Sequence edits to a nanobody against a glyoxalase-like domain protein from Amycolatopsis

The target was a glyoxalase-like domain protein from Amycolatopsis, and the binder was a nanobody. Both chains are numbered sequentially from the first residue shown.

Target sequence: MSDGITMFVMETHNWGKTAKFLQRVGFSLDFETDHNSGQLSNGDGAPVFVVEVPENQEPRTAVVVAVPDESVDAELDVVTQFEDTHYGTREMTVRDPDGRIWTLRAPK

Starting nanobody sequence: EVQLVESGGGLVQAGESLRLSCAASGSISSAKLLGWYRQPPGKQREGVAAILSGGMIVYAESVKGRFAISKANAKNTVYLQMNSLRPEDTAVYYCKVLRGGRTYWGQGTQVTVSS

In silico complex, binder last:
């Protein structure tokens, strides 16, 4: 069912400080948008996509798992069904037994 | 090692379109990043568009809705379709590929948009 962790999405209130933190930890900046988001990675590990969120929103980090198609186990605790994202992906969100939100990303 | 060769640049009038190509000497299907950057005259290189890990596509706000990035894995080629060009899009455009923990850059192709 899963093809593994493809990336992490990390929300932040401050793009510049968070990107600098990750670079100090050993990540390299792969691509930066002109609106406070970008991808960072280190070697063959899963990359991190960092995105700024409004100050009234608690920043979260989500694991993104690649799945081969939209046929997923019916017993998953679904938060949102598969839908198109503004990044051009097909994504579903689910809740794990501890309440963490995971993103399942299928090929389009 | 991967070599990248950009093509498709040129001189055009504002409002016209160009399509850039970036031909890679190796497979791009597993790349964590396939990106286009540009360096305007006298300015720093800036990100324009990218296909990120897992197929996620991002654009600079200044080009959103006008430019479209795509790829053809069978041809190991990344494209940038540039519509409704403006004089401020004048720059050297570079292709970037991140694969196997290594970053590869093309030599660049000049795009000049006259008013």
């Amino acid at each position: 069912m899963s093809d593994g962790i493809t990336m992490f999405v990390m929300e932040t209130h401050n793009w510049g400080k968070t990107a600098k933190f990750l670079q100090r930890v050993g990540f390299s900046l792969d691509f930066e948008t002109d609106h406070n988001s970008g991808q960072l990675s280190n070697g063959d590990g899963a990359p991190v996509f960092v995105v700024e969120v409004p100050e009234n929103q608690e920043p979260r980090t989500a694991v993104v798992v690649a799945v081969p198609d939209e046929s997923v186990d019916a017993e998953l605790d679904v938060v949102t069904q598969f839908e198109d994202t503004h990044y051009g992906t097909r994504e579903m969100t689910v809740r794990d037994p501890d309440g963490r939100i995971w993103t399942l990303r299928a090929p389009k | 090692e991967v070599q990248l060769v950009e093509s498709g640049g040129g001189l055009v009038q504002a409002g016209e379109s160009l399509r850039l190509s970036c031909a890679a000497s190796g497979s791009i299907s597993s790349a964590k990043l396939l990106g286009w950057y540009r360096q305007p005259p006298g300015k720093q290189r800036e990100g324009v568009a990218a296909i990120l890990s897992g197929g996620m596509i991002v654009y600079a706000e200044s080009v959103k809705g006008r430019f479209a990035i795509s790829k053809a894995n069978a041809k190991n080629t990344v494209y940038l379709q540039m519509n409704s060009l403006r004089p401020e899009d004048t720059a050297v455009y570079y292709c970037k590929v991140l694969r196997g923990g290594r970053t590869y850059w093309g030599q660049g192709t000049q795009v000049t948009v006259s008013s």

The structures and the changes in binding described here were all computed by a model from predicted interfaces; none was measured.

The first design carried two edits to the starting nanobody, Y to M at position 59 in CDR2 and G to N at position 101 in CDR3. It came out ahead in the prediction and became the working design. The edited residues themselves explain little of this. Y59 had lightly touched T33, D34 and H35 of the target, and M59 kept only a light touch on H35; residue 101 stayed at the edge of G43. The clearer changes lay elsewhere: binder K32 gained a hydrogen bond to S41 and packed against it, while giving up a bond to the backbone of G45, and binder A60 now packed on D34. The edits were made together, so neither can be credited alone.

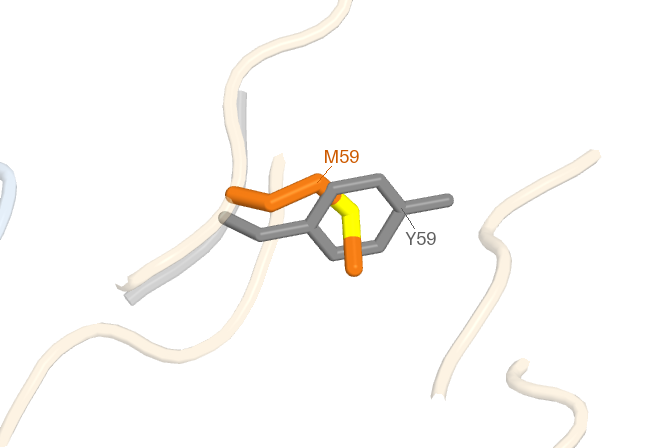
Close-up of the edit Y to M at position 59, with the old side chain in gray and the new one in orange; no target residue, which would be blue, is close enough to be drawn. Here and below, any dashes link polar atoms that lie close in one sampled model; some don't hold up in repeat predictions, and the text doesn't count them.

The next design changed G to H at position 54 and M to E at position 56, both in CDR2. It was predicted to impair binding severely, and the working design was kept. M56 had been packed among M7, F49, Y87 and R105 of the target, while G54 only grazed T6, T89 and R105. With both edits in place the model could not settle on a reliable arrangement, so no new contacts can be read. A likely reason is that a charged E is poorly suited to the largely nonpolar surroundings of M7, F49 and Y87, though H54 may have contributed.

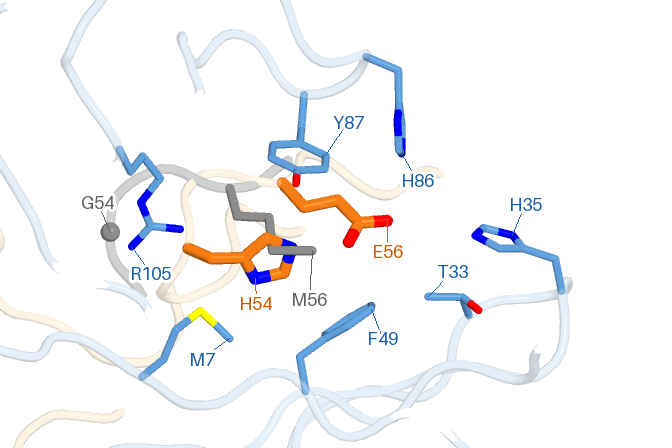
Close-up of the edits M to E at position 56 and G to H at position 54, with target residues M7, F49, Y87 and R105 among those drawn.

Another design combined S to N at position 53 with V to A at position 58, again in CDR2. Predicted affinity decreased sharply, and the edits were dropped. N53 did well on paper: it kept the backbone hydrogen bond to Q39 and the packing on P47, and its side chain added hydrogen bonds to T6. A58, however, packed only on F31, whereas V58 had also covered T33, F49 and Y87. The loss of nonpolar surface at position 58 probably outweighed the new polar contacts, although the pair was not separated.

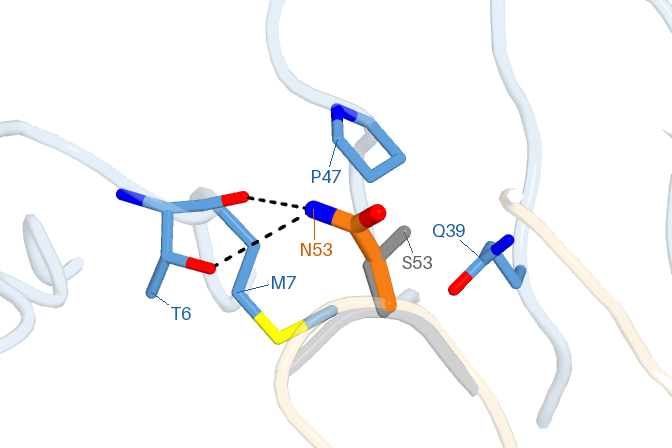
Close-up of the edit S to N at position 53, with target residues T6, M7, Q39 and P47.

Position 50 was then changed from A to M and position 52 from L to F. This design was predicted to destabilize the complex strongly, so the working design stood. A50 had packed on F31 of the target, and L52 on Q39 and F49. Neither replacement could be placed with any confidence. Both edits add bulk in the middle of the interface, and a shortage of room there is a reasonable inference, but which edit did more harm is unknown.

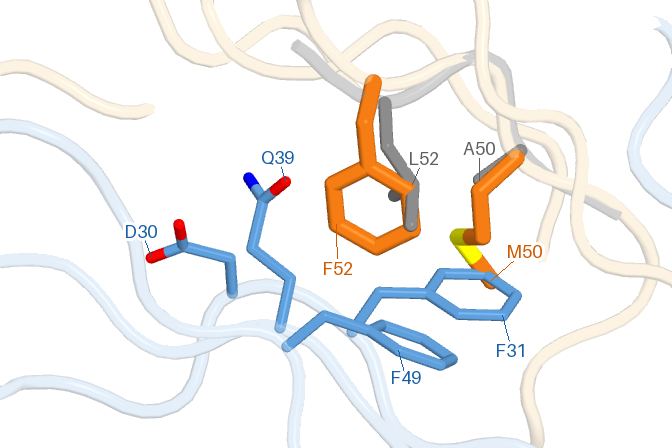
Close-up of the edits L to F at position 52 and A to M at position 50, laid onto the pose of the earlier design, with target residues D30, F31, Q39 and F49.

A further design paired M to N at position 59 with K to Q at position 96 in CDR3. It came out behind in the prediction, by a plain rather than a large margin, and was not carried forward. N59 still just reached H35, and the side chain of Q96 still bonded to the backbone of D30, as K96 had. Other binder residues lost ground: K32 no longer packed on S41, Y37 lost its bond to the backbone of D30, and M56 came away from R105. Removing the positive charge of K96 beside the acidic D30 may have contributed.

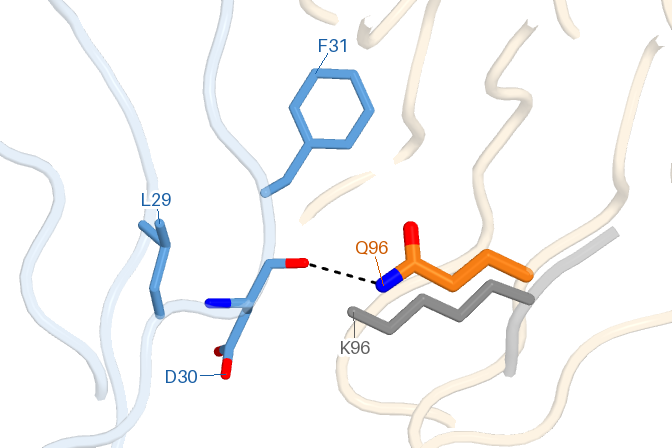
Close-up of the edit K to Q at position 96, with target residues L29, D30 and F31.

S to P at position 53 and V to T at position 58 were tested together next. Binding was predicted to diminish greatly, and the working design remained in place. S53 had made a backbone hydrogen bond to Q39 and packed on P47, and V58 had packed on F31, T33, F49 and Y87; the edited complex gave no dependable pose to compare with these. T is close to V in size but more polar, which may suit this nonpolar patch less well. The pair alone could not show which edit was responsible.

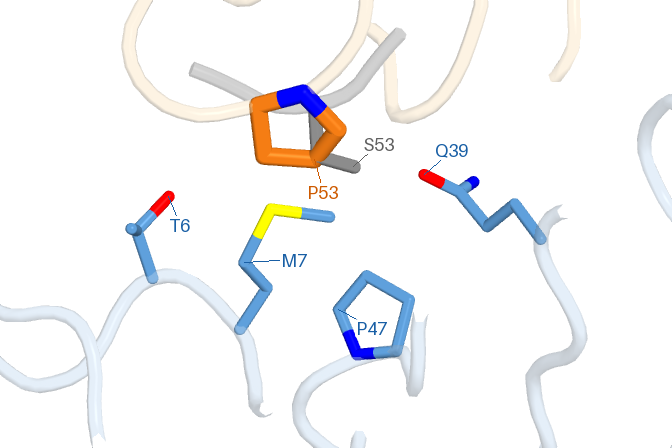
Close-up of the edit S to P at position 53, made together with V to T at position 58, with target residues T6, M7, Q39 and P47.

The following design put D at two positions, replacing G55 in CDR2 and L98 in CDR3. It was predicted to destabilize the complex by a wide margin, and both edits were discarded. D55 touched Y87 and T89 as lightly as G55 had. At position 98, a residue that had packed on D30 of the target was now an acid facing an acid, and repulsion between like charges is the likeliest cause. The backbone hydrogen bond from S53 to Q39 also disappeared.

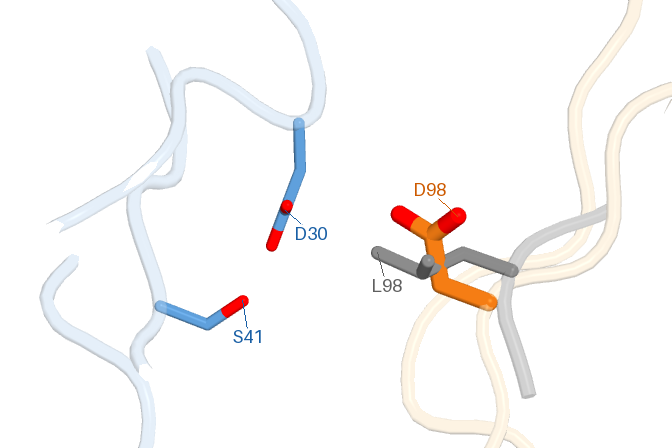
Close-up of the edit L to D at position 98, with target residues D30 and S41.

A single edit came next, L to Y at position 33 in CDR1. Predicted affinity decreased by a large amount, and the working design was unchanged. L33 had packed on D30 and F31 of the target, but the model found no trustworthy placement for Y33. An aromatic side chain might have been expected to pair well with F31; its greater size and its hydroxyl group may be what this spot does not accept.

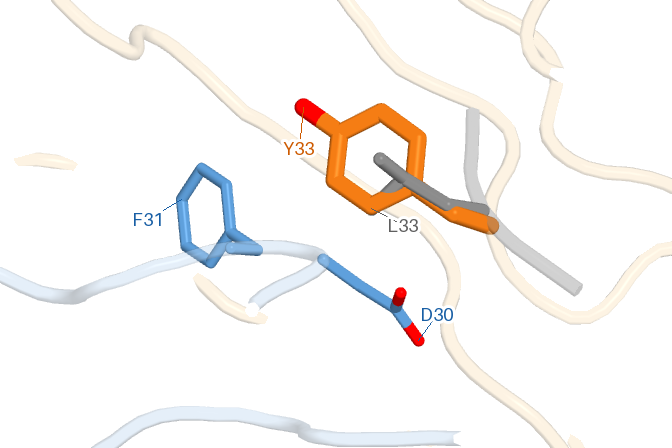
Close-up of the edit L to Y at position 33, with target residues D30 and F31.

S to P at position 53 was then tried by itself. This design was predicted to improve binding, and P53 entered the working design. The residue now packed on M7 as well as P47, and its backbone bonded to R105 instead of Q39. The packing of A60 on D34 was lost. A compact nonpolar side chain seems to fit between M7 and P47. The result also reflects on the earlier pairing with T58: since P53 did well alone on the same background, the T at position 58 was probably what failed there.

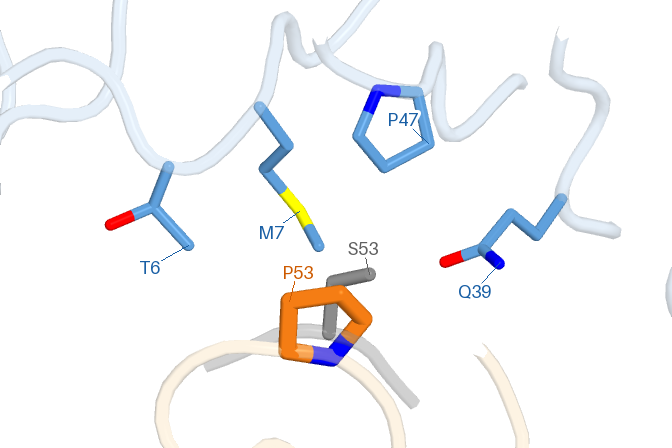
Close-up of the edit S to P at position 53, made alone, with target residues T6, M7, Q39 and P47.

Position 53 was edited again, from P to L. The design came out behind in the prediction, and P53 was retained. L53 kept the backbone hydrogen bond to R105 but lost the packing on both M7 and P47. L is nonpolar too, so nonpolar character alone does not appear to be enough here; the compact shape of P probably matters.

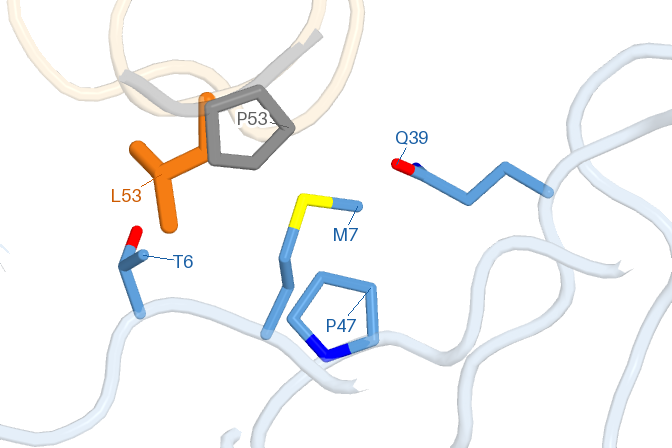
Close-up of the edit P to L at position 53, with target residues T6, M7, Q39 and P47.

G to W at position 54 was next combined with L to R at position 98. Together they were predicted to impair binding severely, and the working design stayed as it was. The new contacts look generous: W54 packed on D3, A66 and R105, R98 formed a salt bridge with D30 while still packing on it, and A60 regained D34. Against that, P53 lost its packing on P47. The bulk of W54 may have disturbed its neighbor, but the contacts do not fully account for so large a drop.

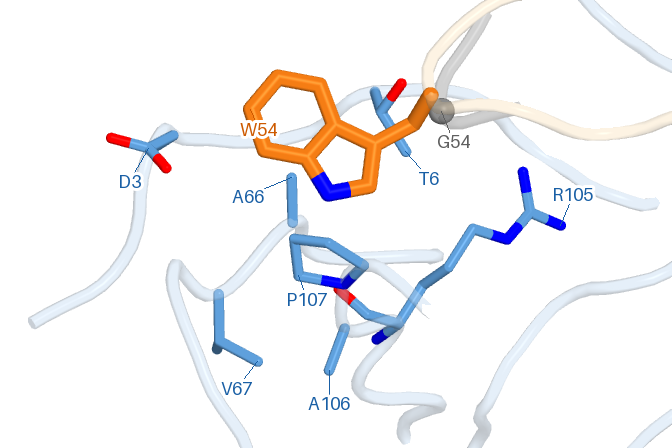
Close-up of the edit G to W at position 54, with target residues D3, T6, A66 and R105 among those drawn.

Another design changed G to E at position 54 and G to L at position 100 in CDR3. Binding was predicted to diminish, though less drastically, and neither edit was kept. E54 packed on T6 and A66, while L100 held no lasting contact where G100 had brushed G43 and D44. K32 lost its hydrogen bond to S41, and N101 exchanged its bond to the backbone of G43 for simple packing on it. Those lost polar contacts are a plausible reason for the decline, but the edits were not tested apart.

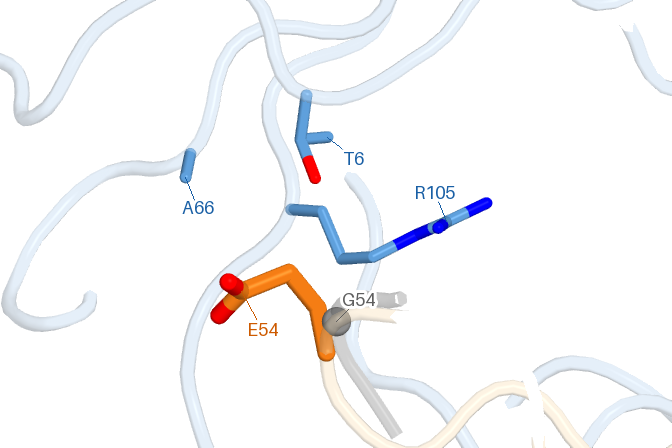
Close-up of the edit G to E at position 54, with target residues T6, A66 and R105.

M to P at position 56 was made alone. It was predicted to destabilize the complex strongly, and M56 stayed. P56 packed on T89 and R105 but no longer reached M7, F49 or Y87. L52 picked up M7, yet V58 lost Y87. The short side chain of P probably cannot fill the space that M occupies.

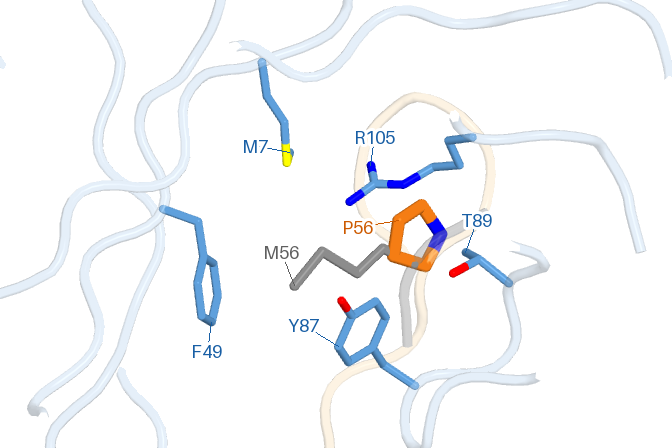
Close-up of the edit M to P at position 56, with target residues M7, F49, Y87, T89 and R105.

D was then introduced at both position 58, replacing V, and position 101, replacing N. Predicted affinity decreased greatly, and the design was set aside. V58 had packed on F31, F49 and Y87, and the side chain of N101 had bonded to the backbone of G43; no firm pose emerged to show what replaced them. A negative charge among nonpolar and aromatic residues is the probable difficulty at position 58, while the share due to D101 is unknown.

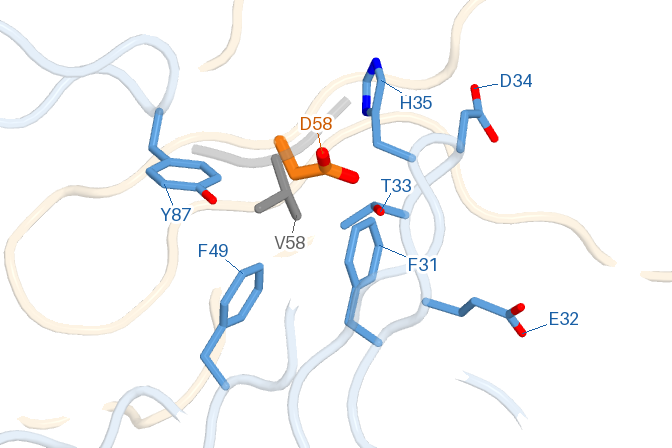
Close-up of the edit V to D at position 58, with target residues F31, D34, F49 and Y87 among those drawn.

The next design placed R at positions 54 and 98, replacing G and L. It came out far behind in the prediction, and the working design was retained. R54 formed a salt bridge with D3 of the target and R98 one with D30, so the charges were well matched. P53, however, lost its packing on P47, as it had with W54. Favorable charge pairing evidently did not compensate in the model, and the contacts offer no complete explanation.

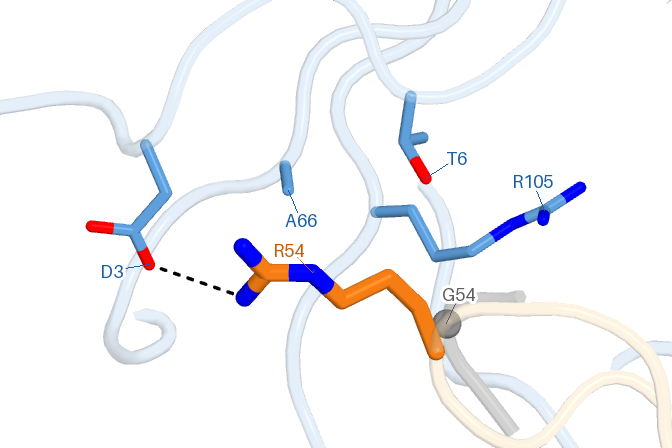
Close-up of the edit G to R at position 54, with target residues D3, T6, A66 and R105.

Position 56 was revisited with M to Y. This edit was predicted to impair binding severely, and M56 was kept once more. Y56 still packed on F49, Y87 and R105 and added T89, but it lost M7. The larger, more rigid ring may not fit alongside M7 as the slender M does.

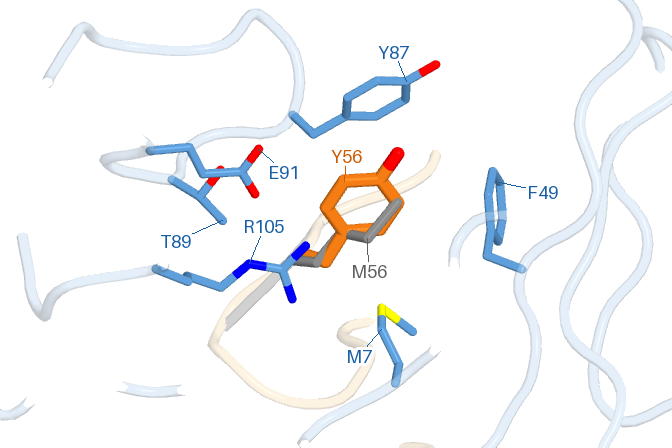
Close-up of the edit M to Y at position 56, with target residues M7, F49, Y87, T89 and R105 among those drawn.

G to S at position 54 was then paired with L to V at position 98. The design was predicted to boost binding, and both edits joined the working design. S54 formed hydrogen bonds with T6 and R105 and packed on T6, where G54 had only grazed them. V98 touched D30 more lightly than L98 had. A small polar side chain seems well suited to the space beside T6 and R105, but the separate effect of V98 remains unknown.

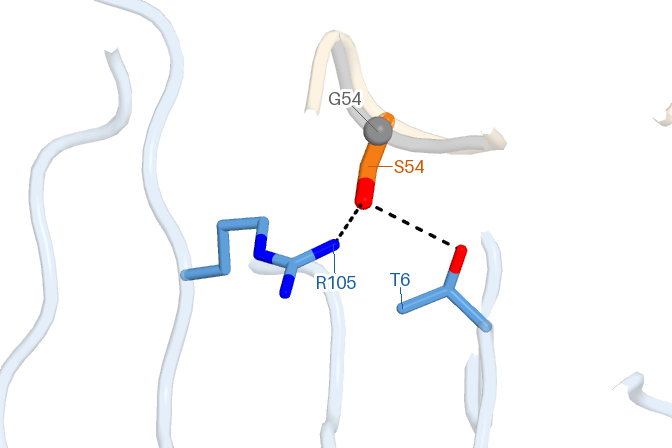
Close-up of the edit G to S at position 54, with target residues T6 and R105.

This last design was the best overall, and it was predicted to bind far better than the starting nanobody, through an interface the model placed with confidence. It differed from the start by M59, N101, P53, S54 and V98.

Final nanobody sequence: EVQLVESGGGLVQAGESLRLSCAASGSISSAKLLGWYRQPPGKQREGVAAILPSGMIVMAESVKGRFAISKANAKNTVYLQMNSLRPEDTAVYYCKVVRGNRTYWGQGTQVTVSS

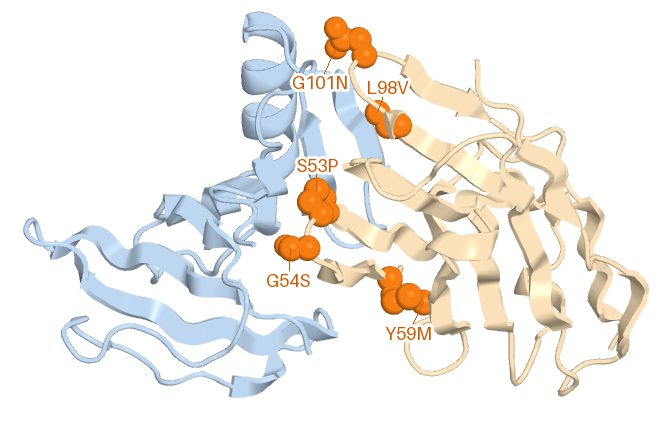
The whole final complex, with the target in pale blue, the binder in pale orange and the side chains that differ from the start as orange spheres.

Taken together, the predictions favor a binder that presents a closely fitted nonpolar surface in CDR2, framed by hydrogen bonds. M56 and V58 carried much of it, against M7, F31, F49 and Y87 of the target. At position 56, E, P and Y all did much worse than M, with E tested only beside H54. At position 58, A, T and D all accompanied large losses, and the case against T is the clearest. L33 should also stay, since Y failed alone. A50 and L52 are best left at their present size, though their larger replacements were tested only as a pair.

Position 53 favored P, which packed on M7 and P47, over both S and L. Position 54 appeared to want something small and polar: S reached T6 and R105, whereas H, W, E and R all appeared in designs that lost ground, each alongside another edit. Around D30, an acid at position 98 is best avoided, and R brought no benefit in either pairing despite its salt bridge; L and V were both tolerated there. K96 is the safer choice over Q, with some doubt because N59 came with it. At the edge of the site, K32 bonding to S41 and N101 bonding to the backbone of G43 are worth preserving. The broader lesson is that added contacts or matched charges did not guarantee a better prediction when they came with bulk or with the loss of established packing.